# A nanobody against a bacterial NIPSNAP domain

The target is a bacterial NIPSNAP domain-containing protein. The site is largely helical and bordered by strands, mixing hydrophobic side chains with polar groups and accessible backbone.

Target sequence: MILVRDVFQLKFGKAKEAKALVKEVVAIQRKLGFASPRLLTDLTGPYYTFVMELTFQNLAEFEKALKEIMGNPEFGQWYQKMIPLVDSGRREVYTVVE

Starting nanobody sequence: EVQLVESGGGVVQPGGSLRLSCAASGFTSDILFMYWYRQAAGIERELIASIYIGSSSRYVDSVKGRFTISRDNSENTMYLQMNSLRAEDTGLYYCAAEGFETFLRGFAFPPYWGQGTLVTVSS

Structure prediction before any mutation:
Amino acid sequence: MILVRDVFQLKFGKAKEAKALVKEVVAIQRKLGFASPRLLTDLTGPYYTFVMELTFQNLAEFEKALKEIMGNPEFGQWYQKMIPLVDSGRREVYTVVE
Amino acid sequence: EVQLVESGGGVVQPGGSLRLSCAASGFTSDILFMYWYRQAAGIERELIASIYIGSSSRYVDSVKGRFTISRDNSENTMYLQMNSLRAEDTGLYYCAAEGFETFLRGFAFPPYWGQGTLVTVSS
Repeated sequence: MILVRDVFQLKFGKAKEAKALVKEVVAIQRKLGFASPRLLTDLTGPYYTFVMELTFQNLAEFEKALKEIMGNPEFGQWYQKMIPLVDSGRREVYTVVE
Repeated sequence: EVQLVESGGGVVQPGGSLRLSCAASGFTSDILFMYWYRQAAGIERELIASIYIGSSSRYVDSVKGRFTISRDNSENTMYLQMNSLRAEDTGLYYCAAEGFETFLRGFAFPPYWGQGTLVTVSS
């Protein structure tokens, strides 16, 4: 099992708008049959940090899920709205220790 | 090996028009998003237009109604039609792109950029 963590640094003053858009993408993911992501914000560290986490059985299932999500026009429109609100982003992938 | 090459910049009078092109090559998978950014002297690059797989387009308010982004999917070429140009449109125009493979490795910032094409709007 793997954990995929996407970490976003949001632009100053854009957290409210970005958080509203996150609700939209969660709804899109549910329509496609994916689990709801875990959502986190900074308690410490850099301000305006937003985190999305999902688990998958393996990298192959993650890649398959990404292809399905990325091919969805509603996700494409969501991504176009989100990009101008974000300063940077990174993806971390971990093996879950059982 | 991934290259983005902008062309079509130049000097134009206020109220004039220009058409920019961005030719993409060297991608191993489909290009999902293409972008136009603009940079005035001494200022950060600003996203001004984006297009998703040649279907949905978005614009910042300052160019909405004046600029049109489009894409020829068969050629991996993106265009920016710029009409009713103003002095404040002067700057370097960059294209950027994001494909599935680059999105799989990272999120939120286009990993590939062109060199830029200069647009000067002056009387």

All structures and binding effects described here are computed rather than measured. Numbering is sequential along each chain and follows no antibody scheme. Each round mutates the running best, initially the starting nanobody, and mutations carry forward only when the variant ranks higher.

## Round 1: serine 50 to lysine, phenylalanine 100 to tryptophan, glycine 106 to asparagine

In CDR2, Ser50 hydrogen-bonds to target Gln80. In CDR3, Phe100 rests against target Glu63, Leu66 and Lys67, while Gly106 grazes target Arg91.

The result is a large predicted loss, with no reliable model of the complex. All three replacements are bigger, so crowding is plausible, but no single mutation can be blamed.

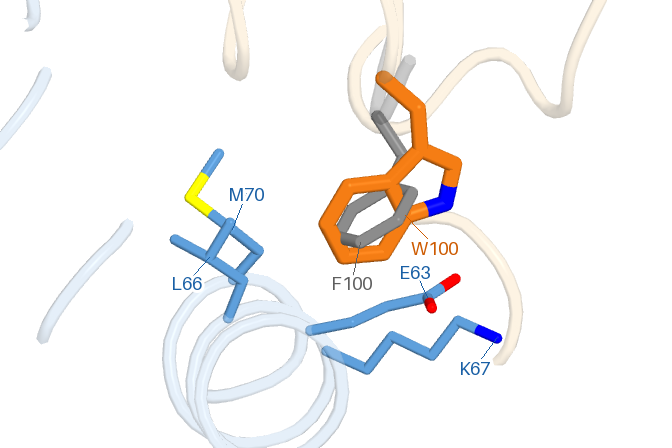
Phenylalanine 100 to tryptophan beside target Glu63, Leu66, Lys67 and Met70, with the old side chain gray, the new one orange and target residues blue. In every panel, a dashed line is a polar contact in that particular model; a bond that most other predictions lack is treated as absent in the text.

## Round 2: tyrosine 52 to histidine, isoleucine 53 to phenylalanine, arginine 58 to isoleucine

All three lie in CDR2. Tyr52 hydrogen-bonds to the target's Met70 backbone and covers its Pro73 and Gly76. Ile53 has no lasting contact, and Arg58 lies along target Gln80 and Lys81.

Predicted affinity decreases. His52 keeps the hydrogen bond but trades target Pro73 for Gly71, and Ile58 trades target Lys81 for Gln77. Framework Leu47 also leaves target Pro84. The smaller side chains at 52 and 58 may cover this surface less well.

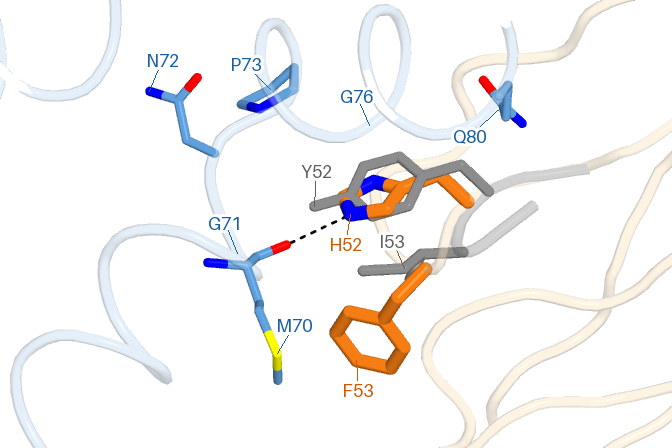
Tyrosine 52 to histidine and isoleucine 53 to phenylalanine, with target Met70, Pro73 and Gly76.

## Round 3: leucine 32 to phenylalanine, tyrosine 52 to serine, serine 56 to threonine

Leu32 in CDR1 touches target Met70, whose backbone bonds to binder Tyr52. Ser56 in CDR2 hydrogen-bonds to target Gln80.

This variant ranks far lower and cannot be placed on the target with confidence. Removing the ring at 52 is a plausible cause, though the other mutations may contribute.

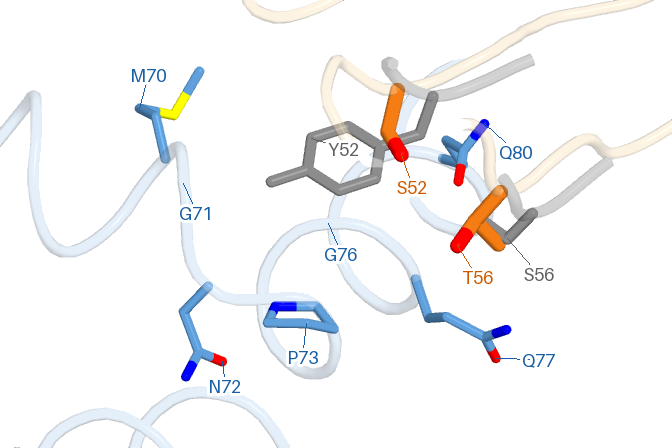
Tyrosine 52 to serine and serine 56 to threonine, with target Met70, Pro73 and Gln80.

## Round 4: serine 50 to proline, tyrosine 52 to aspartate, phenylalanine 107 to tryptophan

Binder Ser50 and Tyr52 hydrogen-bond to target Gln80 and Met70, respectively. Phe107 in CDR3 meets the rings of target Phe8 and Tyr79.

A large predicted loss follows, again without a dependable structure. Proline lacks both serine's hydroxyl and its backbone NH, and aspartate puts a charge where a ring was. Either could disrupt CDR2, while tryptophan's own effect remains unknown.

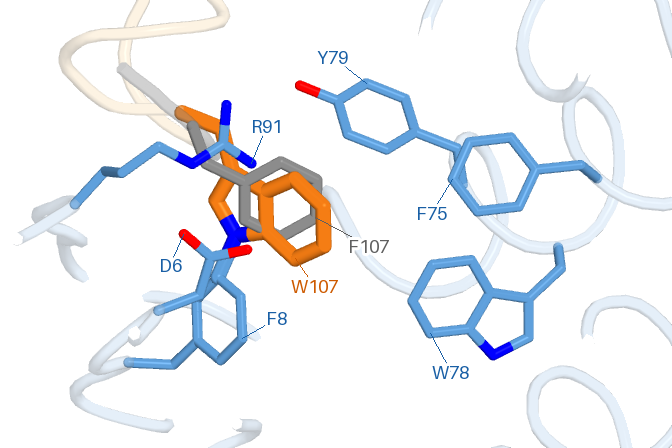
Phenylalanine 107 to tryptophan among target Phe8, Phe75, Trp78 and Tyr79.

## Round 5: phenylalanine 103 to leucine

Phe103 in CDR3 nestles among target Leu66, Met70, Phe75 and Tyr79 and makes a backbone hydrogen bond to target Arg91.

Predicted affinity is essentially unchanged, so phenylalanine stays. Leu103 keeps the bond and still reaches target Met70 and Tyr79, suggesting that a smaller hydrophobic side chain can serve here.

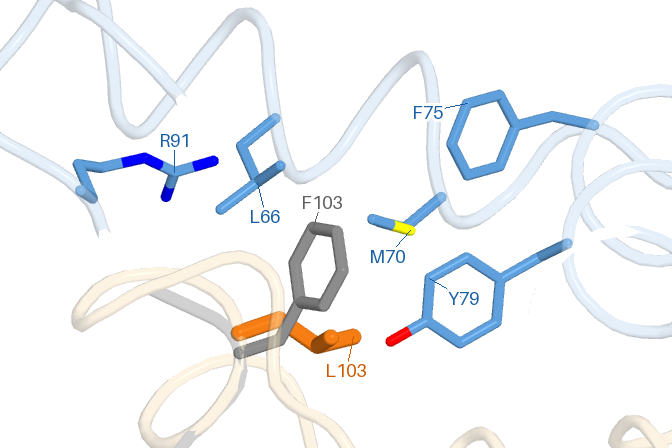
Phenylalanine 103 to leucine, with target Leu66, Met70, Phe75 and Tyr79.

## Round 6: phenylalanine 33 to tyrosine

Phe33 in CDR1 lies against target Gly76, Tyr79 and Gln80.

The variant ranks lower. Tyr33 touches the same residues, so the contacts do not explain the result. One possibility is that the added hydroxyl sheds water without finding a hydrogen-bond partner.

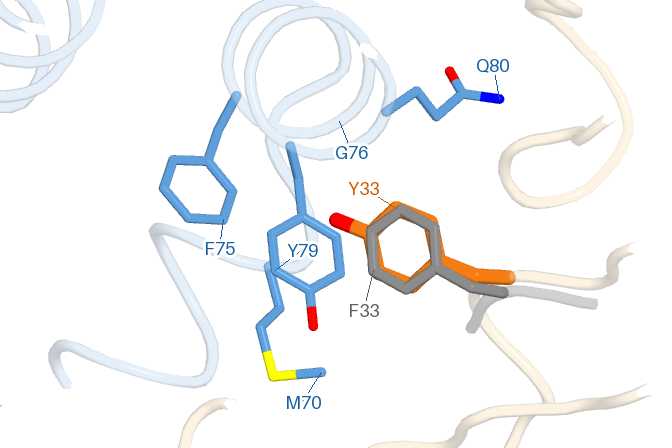
Phenylalanine 33 to tyrosine beside target Gly76, Tyr79 and Gln80.

## Round 7: arginine 105 to leucine

Arg105 in CDR3 only brushes target Arg91.

The ranking holds about level, and arginine stays. Leu105 makes no persistent contact, consistent with a peripheral position whose charge matters little.

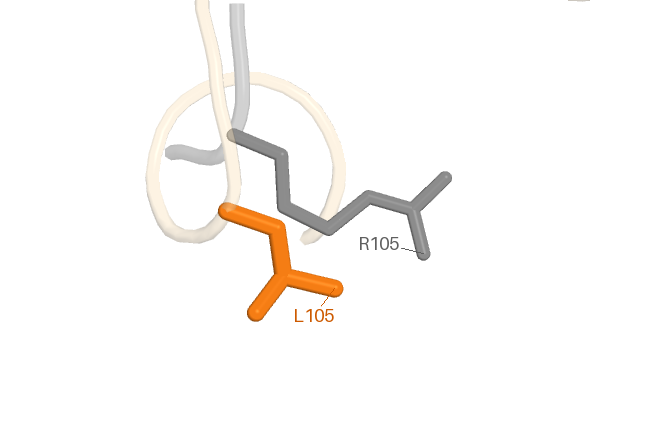
Arginine 105 to leucine, with no target residue near enough to draw.

## Round 8: leucine 32 to tyrosine

Binder Leu32 leans on target Met70.

Predicted affinity increases, and Tyr32 joins the running best. Its partner is still target Met70, so no new contact accounts for the gain. Aromatic rings often associate favorably with methionine, and the broader side chain may cover it better.

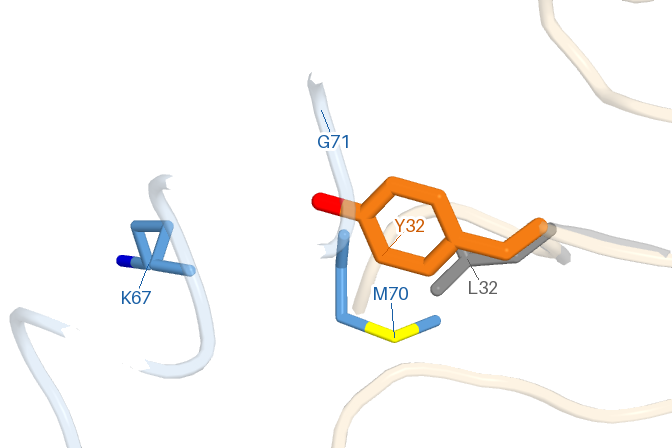
Leucine 32 to tyrosine beside target Lys67, Met70 and Gly71.

## Round 9: phenylalanine 100 to arginine

Binder Phe100 covers the target helix at Glu63, Leu66 and Lys67.

The mutation brings a predicted loss. Arg100 keeps those neighbors, reaches target Met70 and forms a salt bridge with target Glu63, but binder Leu104 and Phe107 lose touch with target Glu63 and Gly89, respectively. The ion pair may not repay the cost of desolvating its charges and giving up the ring.

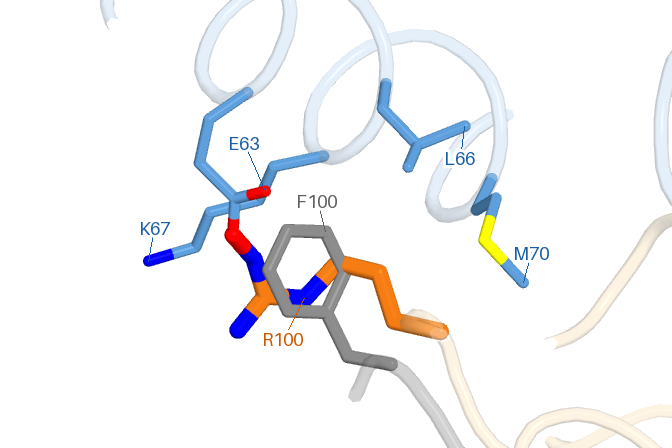
Phenylalanine 100 to arginine, with target Glu63, Leu66, Lys67 and Met70.

## Round 10: serine 55 to glycine, phenylalanine 107 to isoleucine, proline 110 to asparagine

Ser55 in CDR2 and Pro110 in CDR3 have no regular target partners. In the running best, Phe107 touches target Phe8, Tyr79 and Gly89, and its backbone bonds to that of target Arg90.

The combination ranks higher, and all three mutations carry forward. Ile107 contacts target Asp6 and Phe8, while binder Ala108 takes over target Gly89. These contacts offer no clear explanation. Glycine and the removal of proline may let the loops settle more comfortably, but the contributions cannot be separated.

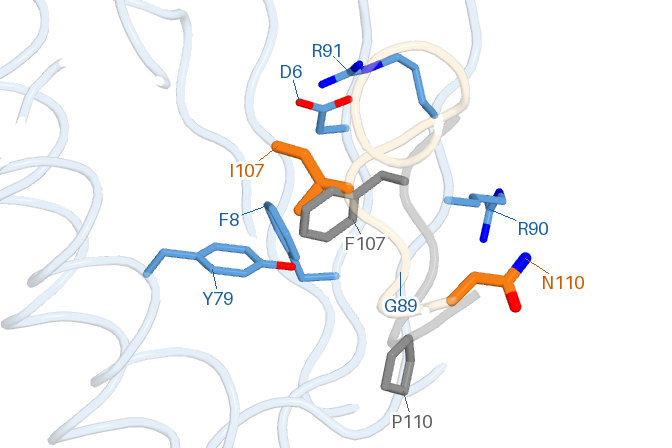
Phenylalanine 107 to isoleucine and proline 110 to asparagine, with target Asp6, Phe8, Tyr79 and Gly89.

## Round 11: arginine 58 to tyrosine, glutamate 98 to leucine, alanine 108 to glycine

Binder Arg58 runs along target Gln80 and Lys81. In CDR3, Glu98 hydrogen-bonds to target Tyr79, and Ala108 meets target Gly89.

Predicted affinity decreases sharply. Leu98 still touches target Tyr79 but loses the bond, Tyr58 shifts to target Pro84, and Gly108 merely skims target Tyr79. The missing hydrogen bond probably contributes, alongside the altered packing.

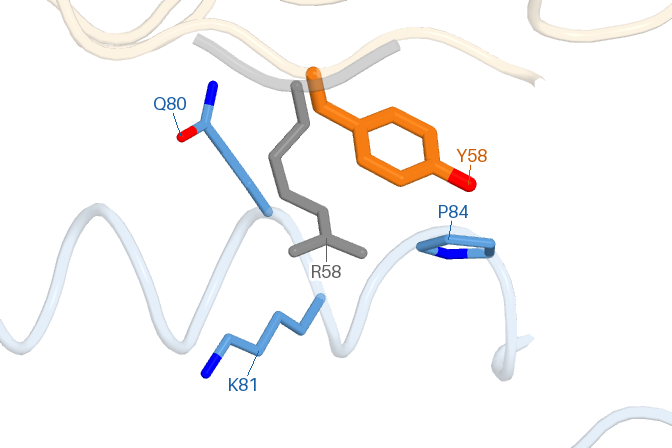
Arginine 58 to tyrosine near target Gln80, Lys81 and Pro84.

## Round 12: serine 56 to glycine, arginine 105 to lysine, isoleucine 107 to valine

On the binder, Ser56 bonds to target Gln80, Arg105 grazes target Arg91, and Ile107 contacts target Asp6 and Phe8.

There is no clear predicted change, and the running best stands. Gly56 preserves the backbone hydrogen bond, Lys105 has no stable partner, and Val107 only brushes target Gly89. The serine hydroxyl and the isoleucine's contacts appear dispensable in this combination.

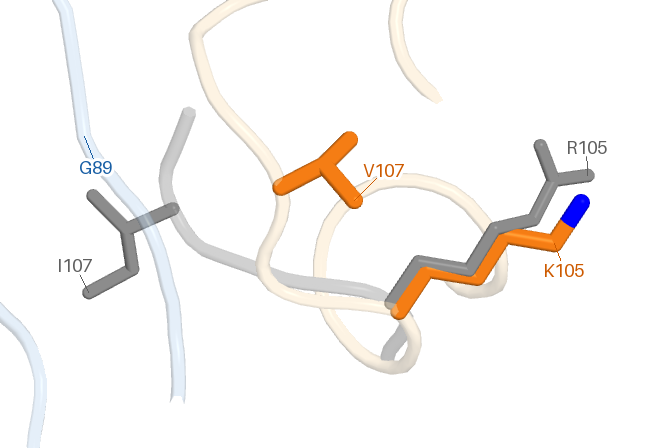
Isoleucine 107 to valine and arginine 105 to lysine, with target Gly89 and the old binder overlaid on the new pose.

## Round 13: phenylalanine 33 to methionine, arginine 58 to lysine, glycine 106 to asparagine

Binder Phe33 covers target Gly76, Tyr79 and Gln80, Arg58 meets target Gln80 and Lys81, and Gly106 just reaches target Arg91.

The predicted loss is large. Met33 gives up target Gly76, Lys58 gives up target Lys81, and binder Phe100 parts from target Met70. Asn106 makes only glancing contacts. Thinner packing across the helices is a likely reason, though replacing glycine could also strain CDR3.

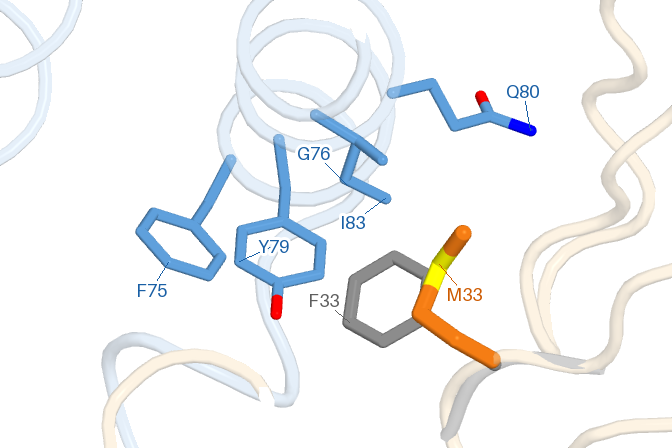
Phenylalanine 33 to methionine, with target Gly76, Tyr79, Gln80 and Ile83.

## Round 14: phenylalanine 33 to leucine

Binder Phe33, spanning target Gly76, Tyr79 and Gln80, now changes alone.

Leucine ranks lower. It retains target Tyr79 and Gln80 but misses Gly76. Glycine leaves a helix's backbone exposed, and a flat ring probably fits that shallow patch better than a branched chain does.

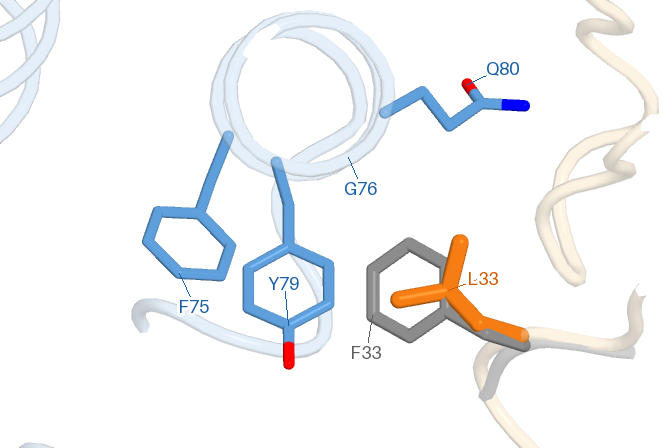
Phenylalanine 33 to leucine beside target Gly76, Tyr79 and Gln80.

## Round 15: phenylalanine 33 to glutamine, arginine 58 to glutamine, isoleucine 107 to glutamate

Binder Phe33 and Arg58 both touch the target helix around Gln80, while Ile107 faces target Asp6 and Phe8.

Predicted affinity decreases. Gln33 hydrogen-bonds to target Gln80 but leaves Gly76, Gln58 loses target Lys81, and Glu107 withdraws from its strand partners. Binder Phe109 gains contacts with target Phe8 and Tyr79, while binder Ser50 and Tyr52 lose hydrogen bonds. The missing ring and repulsion between Glu107 and target Asp6 may both matter.

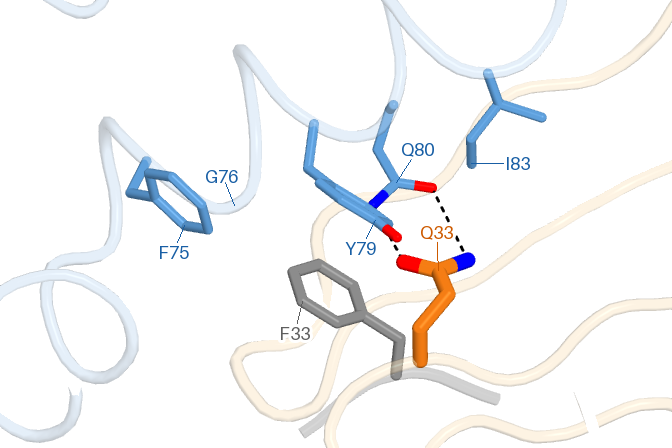
Phenylalanine 33 to glutamine, with target Gly76, Tyr79, Gln80 and Ile83.

## Round 16: glycine 54 to aspartate, isoleucine 107 to phenylalanine, phenylalanine 109 to alanine

Gly54 in CDR2 has no lasting contact. In CDR3, Ile107 meets target Asp6 and Phe8, and Phe109 lightly touches target Tyr79 and Ile83.

Together they give a predicted gain and enter the running best. The restored Phe107 sits among target Phe8, Leu66, Phe75 and Tyr79, while Asp54 and Ala109 make only faint contacts. Binder Phe33 and Leu47 pick up target Phe75 and Pro84, respectively, although binder Tyr35 loses target Ile83 and Ser50 loses its backbone bond to target Gln80. Trimming residue 109 may help the ring at 107 settle into the hydrophobic cluster, but no variant isolates that effect.

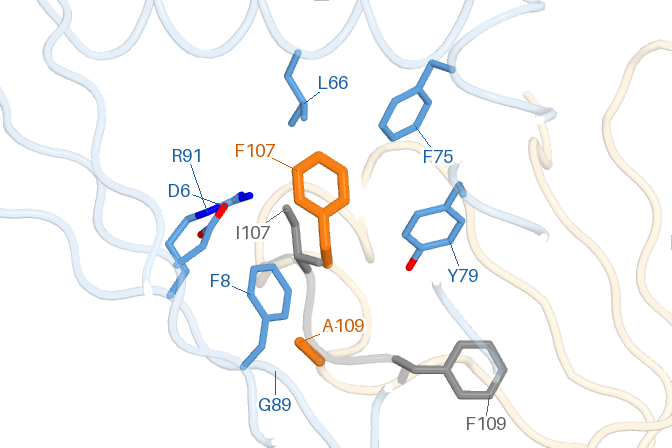
Isoleucine 107 to phenylalanine and phenylalanine 109 to alanine, with target Phe8, Leu66, Phe75 and Tyr79.

## Round 17: tyrosine 52 to histidine, phenylalanine 107 to proline, proline 111 to leucine

Binder Tyr52 now bonds to the target backbone at Met70 and Asn72 and covers target Pro73 and Gly76. Phe107 occupies the hydrophobic cluster, and Pro111 in CDR3 has no steady partner.

The variant ranks lower. His52 loses target Asn72 and Pro73, Pro107 loses target Leu66 and Phe75, and binder Ala108 loses its backbone bond with target Gly89. Small additions at binder Tyr32 and Asp54 apparently fail to offset these losses.

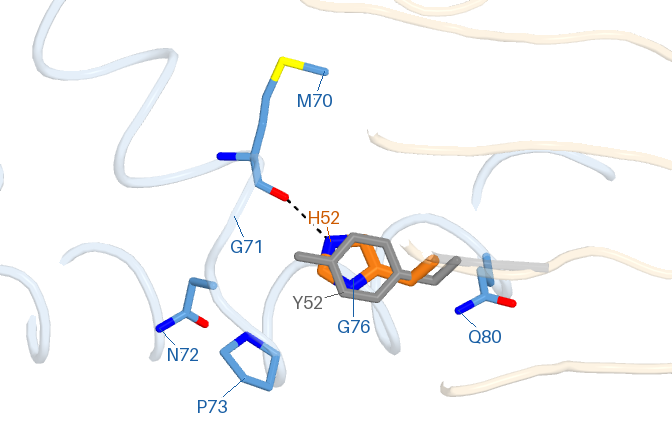
Tyrosine 52 to histidine beside target Met70, Asn72, Pro73 and Gly76.

## The final design and the target's preferences

The overall best is the round 16 variant, which ranks far higher than the start and has a confidently modelled interface. It carries leucine 32 to tyrosine, glycine 54 to aspartate, serine 55 to glycine, phenylalanine 109 to alanine and proline 110 to asparagine.

Final sequence: EVQLVESGGGVVQPGGSLRLSCAASGFTSDIYFMYWYRQAAGIERELIASIYIDGSSRYVDSVKGRFTISRDNSENTMYLQMNSLRAEDTGLYYCAAEGFETFLRGFAANPYWGQGTLVTVSS

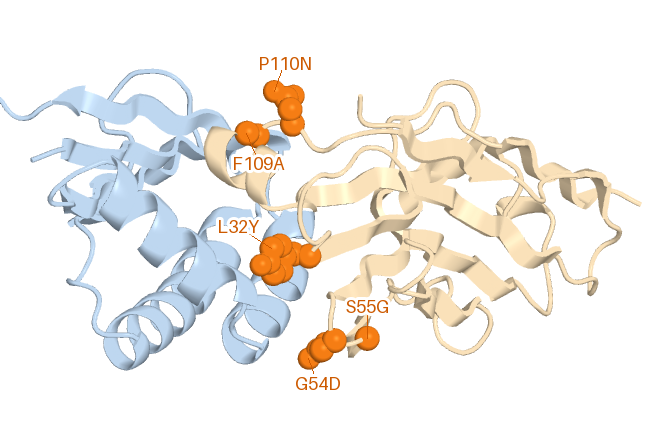
The final complex, with the target pale blue, the binder pale orange and side chains that differ from the start as orange spheres.

The predictions favor a binder that lays aromatic rings along the target's helices: Tyr32 on target Met70, Phe33 over target Gly76 and Tyr79, Tyr52 by target Pro73, and Phe100 against target Leu66. Single mutations support the choices at 32, 33 and 100, whereas the case for Tyr52 rests on combinations. Hydrophobic side chains at binder positions 103, 104 and 107 complete the core. Leucine is tolerated at 103, and the preferred size at 107 may depend on the surrounding loop.

Around this core, the favored models keep hydrogen bonds from binder Ser50, Ser56 and Arg58 to target Gln80, from Glu98 to target Tyr79, and from the CDR3 backbone to target Gly89 and Arg91. Binder position 105 appears permissive.

The predictions argue against adding a hydroxyl to Phe33 or removing its ring, and against trading Phe100 for a salt-bridging arginine. More tentatively, they discourage changing binder Ser50, Tyr52, Arg58, Glu98 or Gly106, since every combination that alters one of them ranks lower.